A binder at this site has to cover a sheet whose exposed tyrosines and aliphatic side chains are interspersed with lysine and arginine, next to a loop bearing a tryptophan. The chemical problem is to bury those greasy surfaces while accommodating the charges among them. The target is a LAGLIDADG homing endonuclease domain-containing protein from Chloroflexota, and the binder is a helical, 80-residue minibinder.

Target sequence: MKHTHEDKPKTSGISDFDLGYIMGIIVGEGSFTGDWRNPCLQIKLHQRDLAVLEFLQNALGGKIYGPYHHGDRHYSMWILRGDELDQAVDLFVRHLPPSHRRSQFLAWLAKYAQWSERYADYLRPTNNPESIS

Starting binder: QTEEEEEEEVMEALFQALVRLNIEADFFREDKEAAEEEGDGEEAEELEELIEMVQRLQKAVKRLEKEVMELFERRRRRRQ

In silico complex, binder last:
């Protein structure tokens, strides 16, 4: 075997500051959801905060839907799915801080591990004795 | 335009419908909360009925999405 190091994910170019900001946004606003076999991460914000959704799109990919209007309420939604979500999951496993959102993320990961070997691999215990109970 | 591109467009349209229904349900829930804060129980109950109708439609569209996706997957396997 000629190579021993792993390929870096596309998201490896995110600065530490931006990574922290992204994790904070997800703790506060993120919804880990999905349809049947298709996981997604979504964030709904008022249209006045469209720049936050554009930042997420530039950093992680995904698509912005909207704006949607109801009276004087105006929302847009950023949704990350497919390969772009799969690449970002590595960041969430490593960096999403202790919180009820992280608990929701782990439950969501376990749910979709049924249809994704990649997701299942993140849940597998390490060979570290402290990880095995 | 290829068959695969057409199939992707259909799947995206179904997904956009689910996004829209999710947002509409959220609008009705917010209206219901406002009605409850104003003490308008009749309006709140009517909004609850609307939310339930939207939820039934969401379930139907999710089922359709699954069935269409499975059909397209079978078609793609036959083409390859």

All structures and binding effects here come from computation, not measurement. Each variant is built on and compared with the reference, the best design up to that point.

## Q16N and I23L

In the binder's first helix, Gln16 rests on target Tyr65, and Ile23 on target Lys44, Tyr68 and Met77. Carrying Q16N and I23L, the binder is predicted to bind far more weakly than the reference. Asn16 only grazes Tyr65, while Leu23 keeps isoleucine's partners. Binder Phe28 reaches target His70, but binder Glu30 loses its hydrogen bond to target Tyr75. Shorter reach at 16 or altered branching at 23 could be responsible.

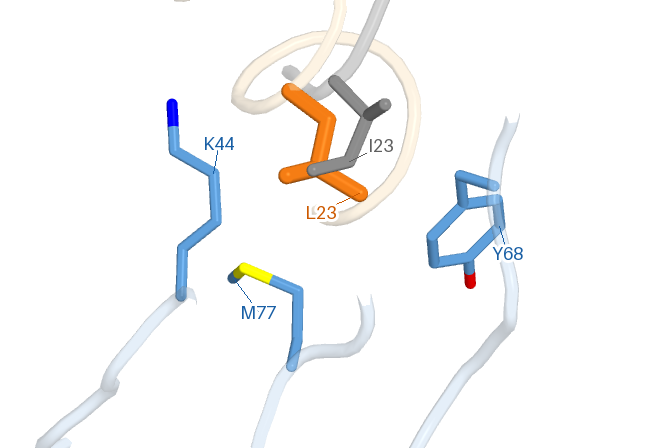
I23L beside target Lys44, Tyr68 and Met77, with the old side chain gray, the new one orange and target residues blue. Each close-up shows one of several predicted models, with close polar atoms joined by dashes; a bond that most other predictions lack is treated as absent in the text.

## I23E and E65M

Binder Ile23 lies against the sheet, while Glu65, in the second helix, sits near the like charge of target Asp35. The prediction is that I23E with E65M weakens binding. Glu23 pairs with target Lys44 and hydrogen-bonds to Tyr75, and Met65 finds no lasting partner. Binder Val19 and Phe27 both lose target Tyr68, so the added charge may disturb nearby packing.

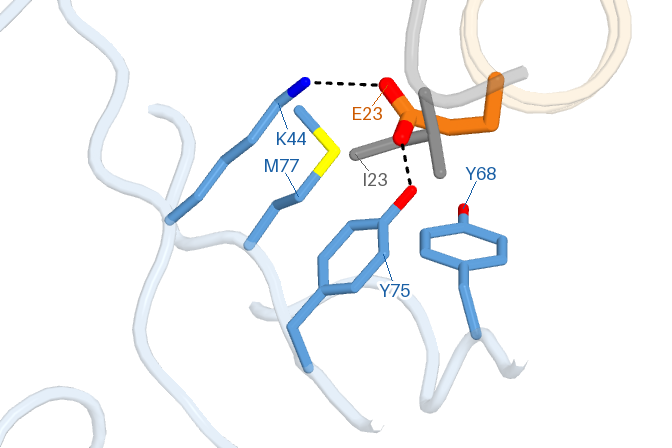
I23E with target Lys44, Tyr68, Tyr75 and Met77.

## E65Y and M69Q

Binder Glu65 faces target Asp35, and binder Met69 leans on target Trp36. With E65Y and M69Q, the binder is modelled as tighter than the reference. Binder Tyr65 hydrogen-bonds to target Arg81 and Gln69 to target Asn38, while binder Glu73 gains a salt bridge to target Arg37. Trading repulsion for polar pairing probably helps, though neither change is tested alone. This variant becomes the reference.

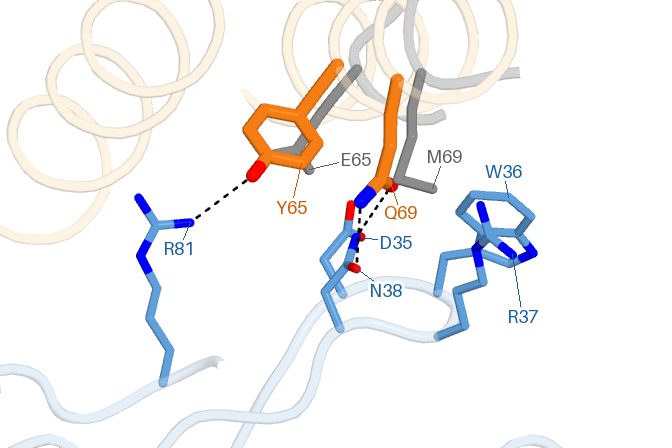
E65Y and M69Q with target Asp35, Trp36, Arg37, Asn38 and Arg81.

## I23M and A34E

Binder Ile23 now touches target Lys44, Tyr68 and Tyr75, and Ala34 has no persistent contact. Following I23M and A34E, the complex shows essentially unchanged predicted binding. Met23 keeps the same neighbours and Glu34 pairs with target Arg73, but binder Phe27 loses its backbone hydrogen bond to that arginine. Gain and loss may cancel, and the reference stays.

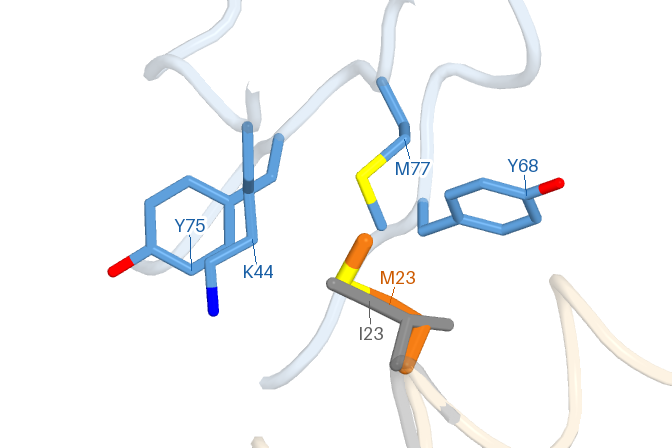
I23M with target Lys44, Tyr68, Tyr75 and Met77.

## E7Q and Q16A

Binder Glu7 is off the interface, and Gln16 lies on target Tyr65. In predicted binding, the E7Q and Q16A variant is impaired. Gln7 remains unengaged, while Ala16 hardly reaches the tyrosine. Lost cover over that ring is the likelier cause, echoing Asn16.

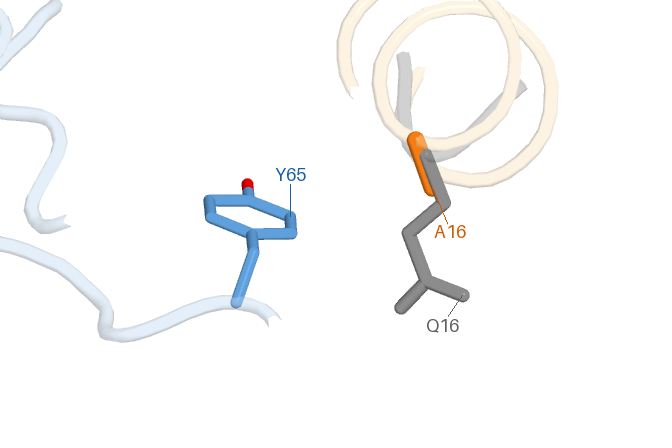
Q16A beside target Tyr65.

## E12L and F15M

Binder Glu12 forms salt bridges with target Lys63 and Arg81 and hydrogen-bonds to target Tyr65; Phe15 nestles against target Tyr65, Ile79 and Arg81. The E12L and F15M form is expected to grip the target far less tightly. No reliable bound arrangement emerges, so new contacts cannot be described. Removing an acid and a ring together plausibly unseats this end of the helix.

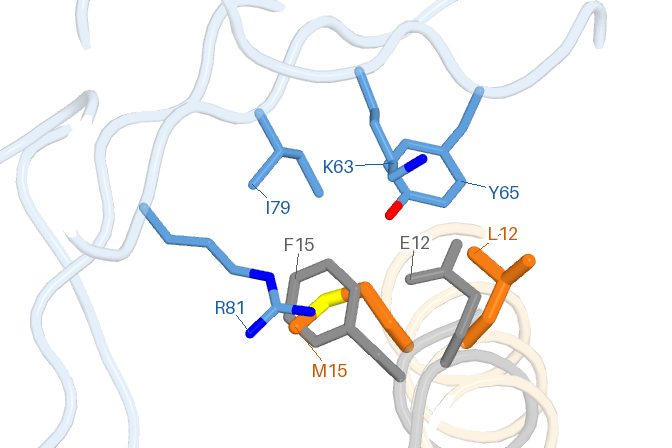
E12L and F15M with target Lys63, Tyr65, Ile79 and Arg81.

## R20W and F27E

Binder Arg20 touches target Tyr68, and Phe27 spans target Tyr68, His69, His70, Arg73 and Tyr75. Carrying R20W and F27E, the binder is greatly impaired in predicted binding. Trp20 keeps Tyr68. Glu27 forms salt bridges with Lys44 and Arg73 but gives up Tyr68 and His69. Ion pairs seem a poor substitute for broad aromatic contact, although the bulky tryptophan may also contribute.

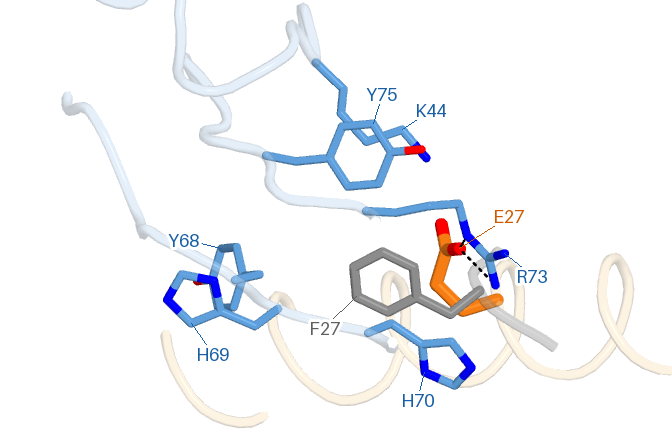
F27E with target Lys44, Tyr68, His69, His70, Arg73 and Tyr75.

## F28Y

Binder Phe28 just brushes target His70. F28Y is predicted to leave binding about the same. Tyr28 makes no sustained contact, suggesting a peripheral position where a hydroxyl has little to offer. The reference keeps phenylalanine.

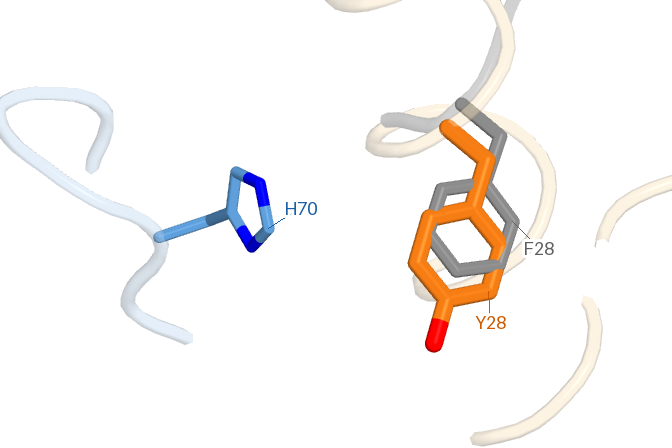
F28Y near target His70.

## E70L

Binder Glu70, in the second helix, lies against target Trp36. The E70L variant is computed to be a tighter binder than the reference. Leu70 touches the same tryptophan, so the likely gain is in the quality of the contact: a hydrocarbon side chain covers an indole ring without the cost of stripping water from a carboxylate. E70L joins the reference.

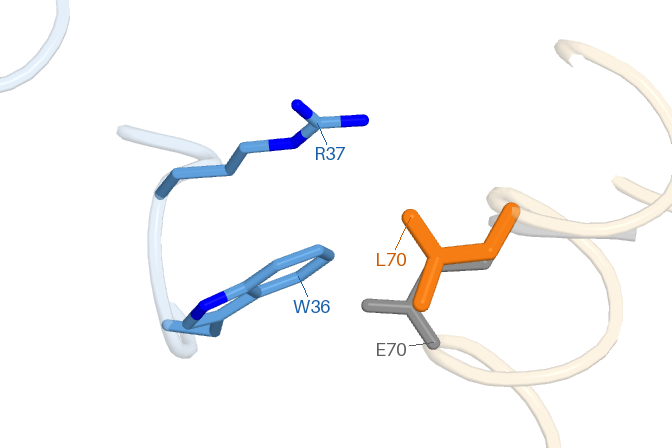
E70L with target Trp36 and Arg37.

## Q16R

Binder Gln16 covers part of target Tyr65. Following Q16R, the modelled complex shows much the same binding. Arg16 maintains the contact that asparagine and alanine nearly lose, which suggests that length matters more here than charge. Glutamine is retained.

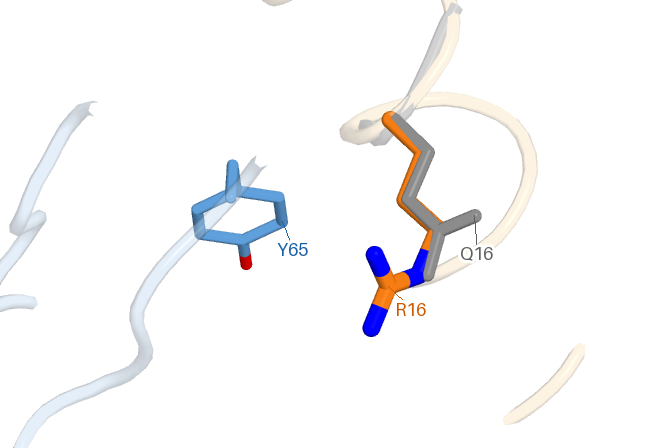
Q16R beside target Tyr65.

## F15W and K62E

Binder Phe15 sits among target Tyr65, Ile79 and Arg81, and binder Lys62 touches target Asp35. In predicted binding, the F15W and K62E variant is severely impaired. Trp15 keeps those partners and adds a hydrogen bond to Tyr65, while Glu62 puts negative charge beside Asp35. Repulsion is the evident suspect, but the larger ring may also fit poorly.

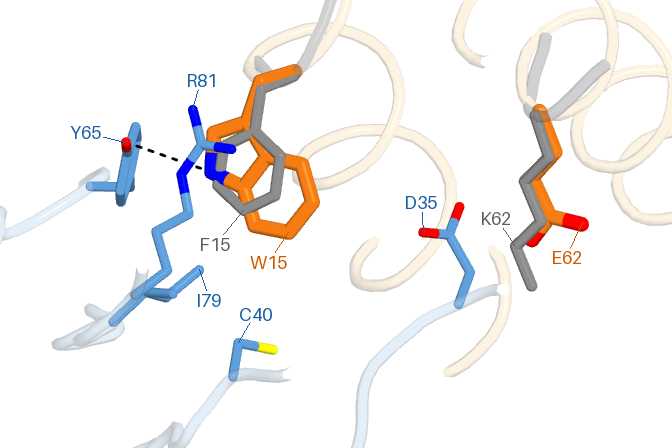
F15W and K62E with target Asp35, Cys40, Tyr65, Ile79 and Arg81.

## E12K and R20L

Binder Glu12 engages target Lys63, Tyr65 and Arg81, and Arg20 rests on target Tyr68. The E12K and R20L form is predicted to grip much less tightly. Leu20 preserves its contact, but Lys12 holds nothing. New polar contacts appear with target Gln42 and Lys44, while binder Tyr65 and Gln69 lose their hydrogen bonds. A positive charge facing basic residues may shift the whole binder.

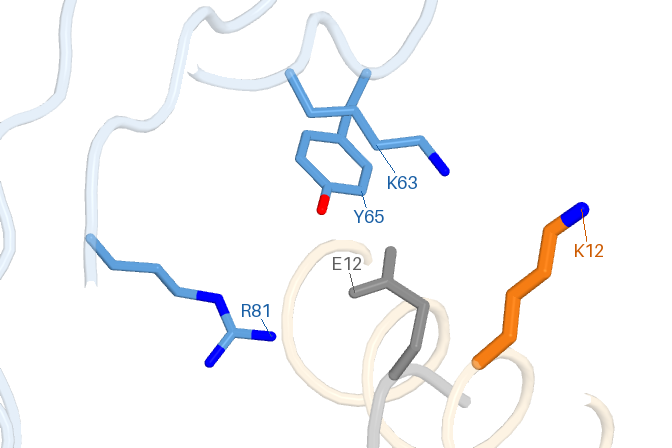
E12K with target Lys63, Tyr65 and Arg81.

## E30F and K62H

Binder Glu30 forms a salt bridge with target Arg73, and Lys62 meets target Asp35. Carrying E30F and K62H, the binder is expected to bind far more weakly. Phe30 and His62 still touch those partners, but the salt bridge is gone and histidine is mostly uncharged. Lost charge complementarity at either position could explain the drop.

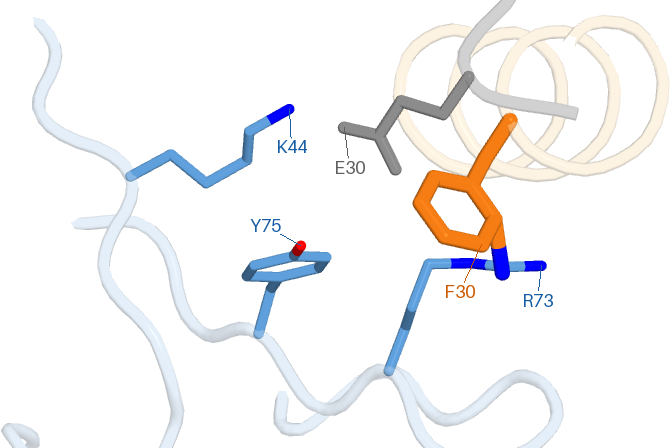
E30F with target Lys44, Arg73 and Tyr75.

## E30M and E73Q

Binder Glu30 pairs with target Arg73, and binder Glu73 with target Arg37. The prediction is that E30M with E73Q weakens binding sharply. Met30 touches its arginine without pairing, Gln73 disengages, and binder Leu70 comes away from target Trp36. Glu73 may therefore help hold the second helix against the loop.

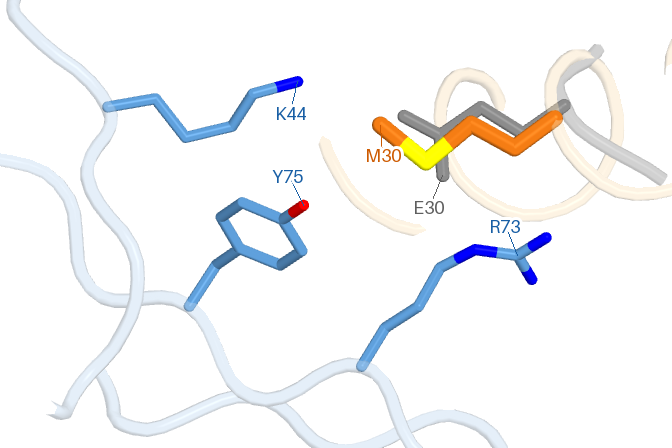
E30M with target Lys44, Arg73 and Tyr75.

## E12G

Binder Glu12 links target Lys63, Tyr65 and Arg81. With E12G alone, the binder is modelled as looser than the reference. Gly12 keeps none of these contacts. This single change supports the value of the acid, consistent with the leucine and lysine variants, though glycine can also destabilize a helix.

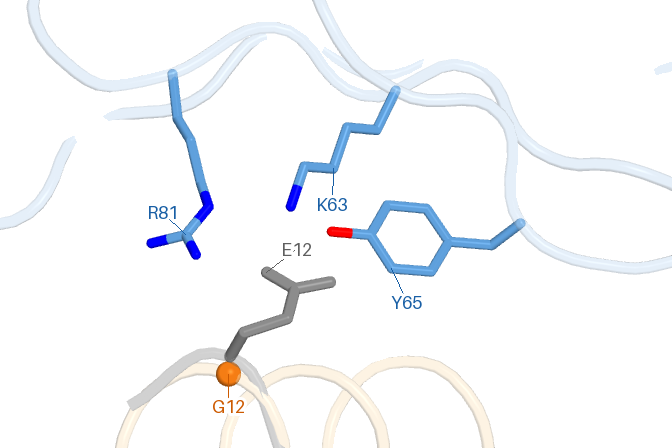
E12G with target Lys63, Tyr65 and Arg81.

## E30M and Q69Y

Binder Glu30 pairs with target Arg73, and Gln69 hydrogen-bonds to target Asn38. Following E30M and Q69Y, the complex shows impaired predicted binding. Met30 again touches Arg73 without a salt bridge, and Tyr69 exchanges Asn38 for contact with target Trp36. Every variant lacking Glu30 scores as weaker, which implicates the acid, although each carries a second change.

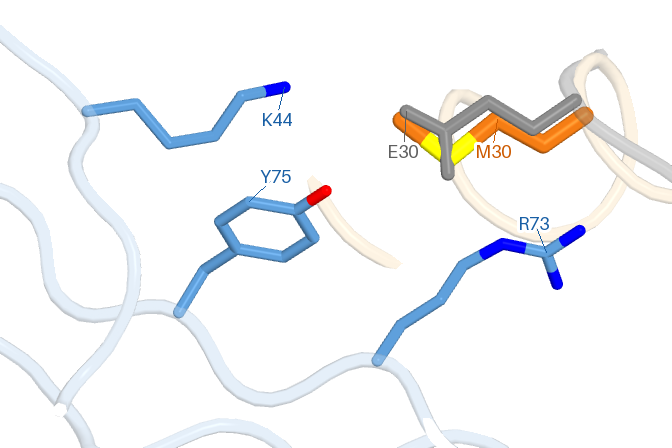
E30M, here from the Q69Y-containing variant, with target Lys44, Arg73 and Tyr75.

## F15V

Binder Phe15 contacts target Tyr65, Ile79 and Arg81. In predicted binding, the F15V variant is impaired. Val15 no longer reaches Ile79, and binder Tyr65 loses its hydrogen bond to Arg81; small gains at target Met77 and Tyr75 apparently do not compensate. Taken with the methionine and tryptophan variants, this suggests a space suited to a phenyl ring.

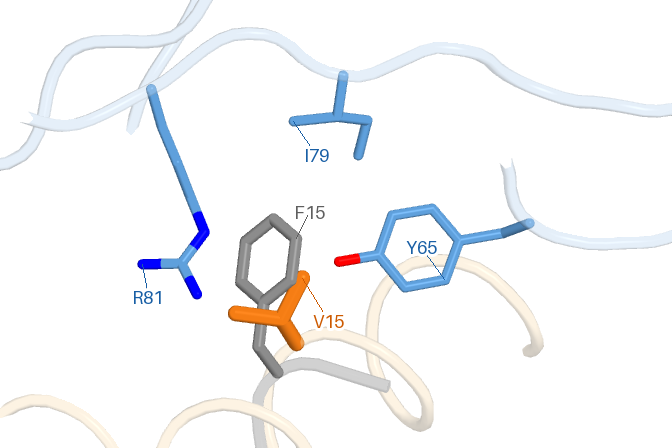
F15V with target Tyr65, Ile79 and Arg81.

## The resulting design and what the target wants

The best design carries E65Y, M69Q and E70L, all in the second helix. It is predicted to bind far better than the start, with a confidently modelled interface.

Final binder: QTEEEEEEEVMEALFQALVRLNIEADFFREDKEAAEEEGDGEEAEELEELIEMVQRLQKAVKRLYKEVQLLFERRRRRRQ

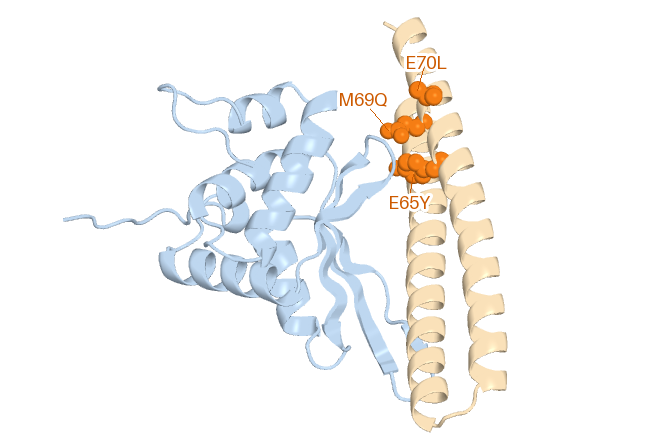
The final complex, with the target pale blue, the binder pale orange and side chains that differ from the start as orange spheres.

Along the sheet, the predictions favor a hydrophobic stripe on the binder's first helix: Phe15 and Val19 over target Tyr65 and Ile79, isoleucine or perhaps methionine at 23, and Phe27 reaching from target Tyr68 to Tyr75. Position 16 seems to need a long side chain, either glutamine or arginine. Acids accompany the stripe, with binder Glu12 facing target Lys63 and Arg81, and binder Glu30 facing target Arg73. Binder Asp26 and Asp31 also form salt bridges, but are untested.

On the second helix, they favor leucine at 70 against target Trp36, Tyr65 and Gln69 as hydrogen-bond partners for target Arg81 and Asn38, Glu73 opposite target Arg37, and Lys62 beside target Asp35. Only the leucine's contribution is isolated.

The predictions argue against acids near target Asp35 or in place of binder Ile23 and Phe27, against shortening binder residues 15 and 16, and against removing the acids that face the target's basic residues. An extra salt bridge is unlikely to help if it costs close packing on the sheet.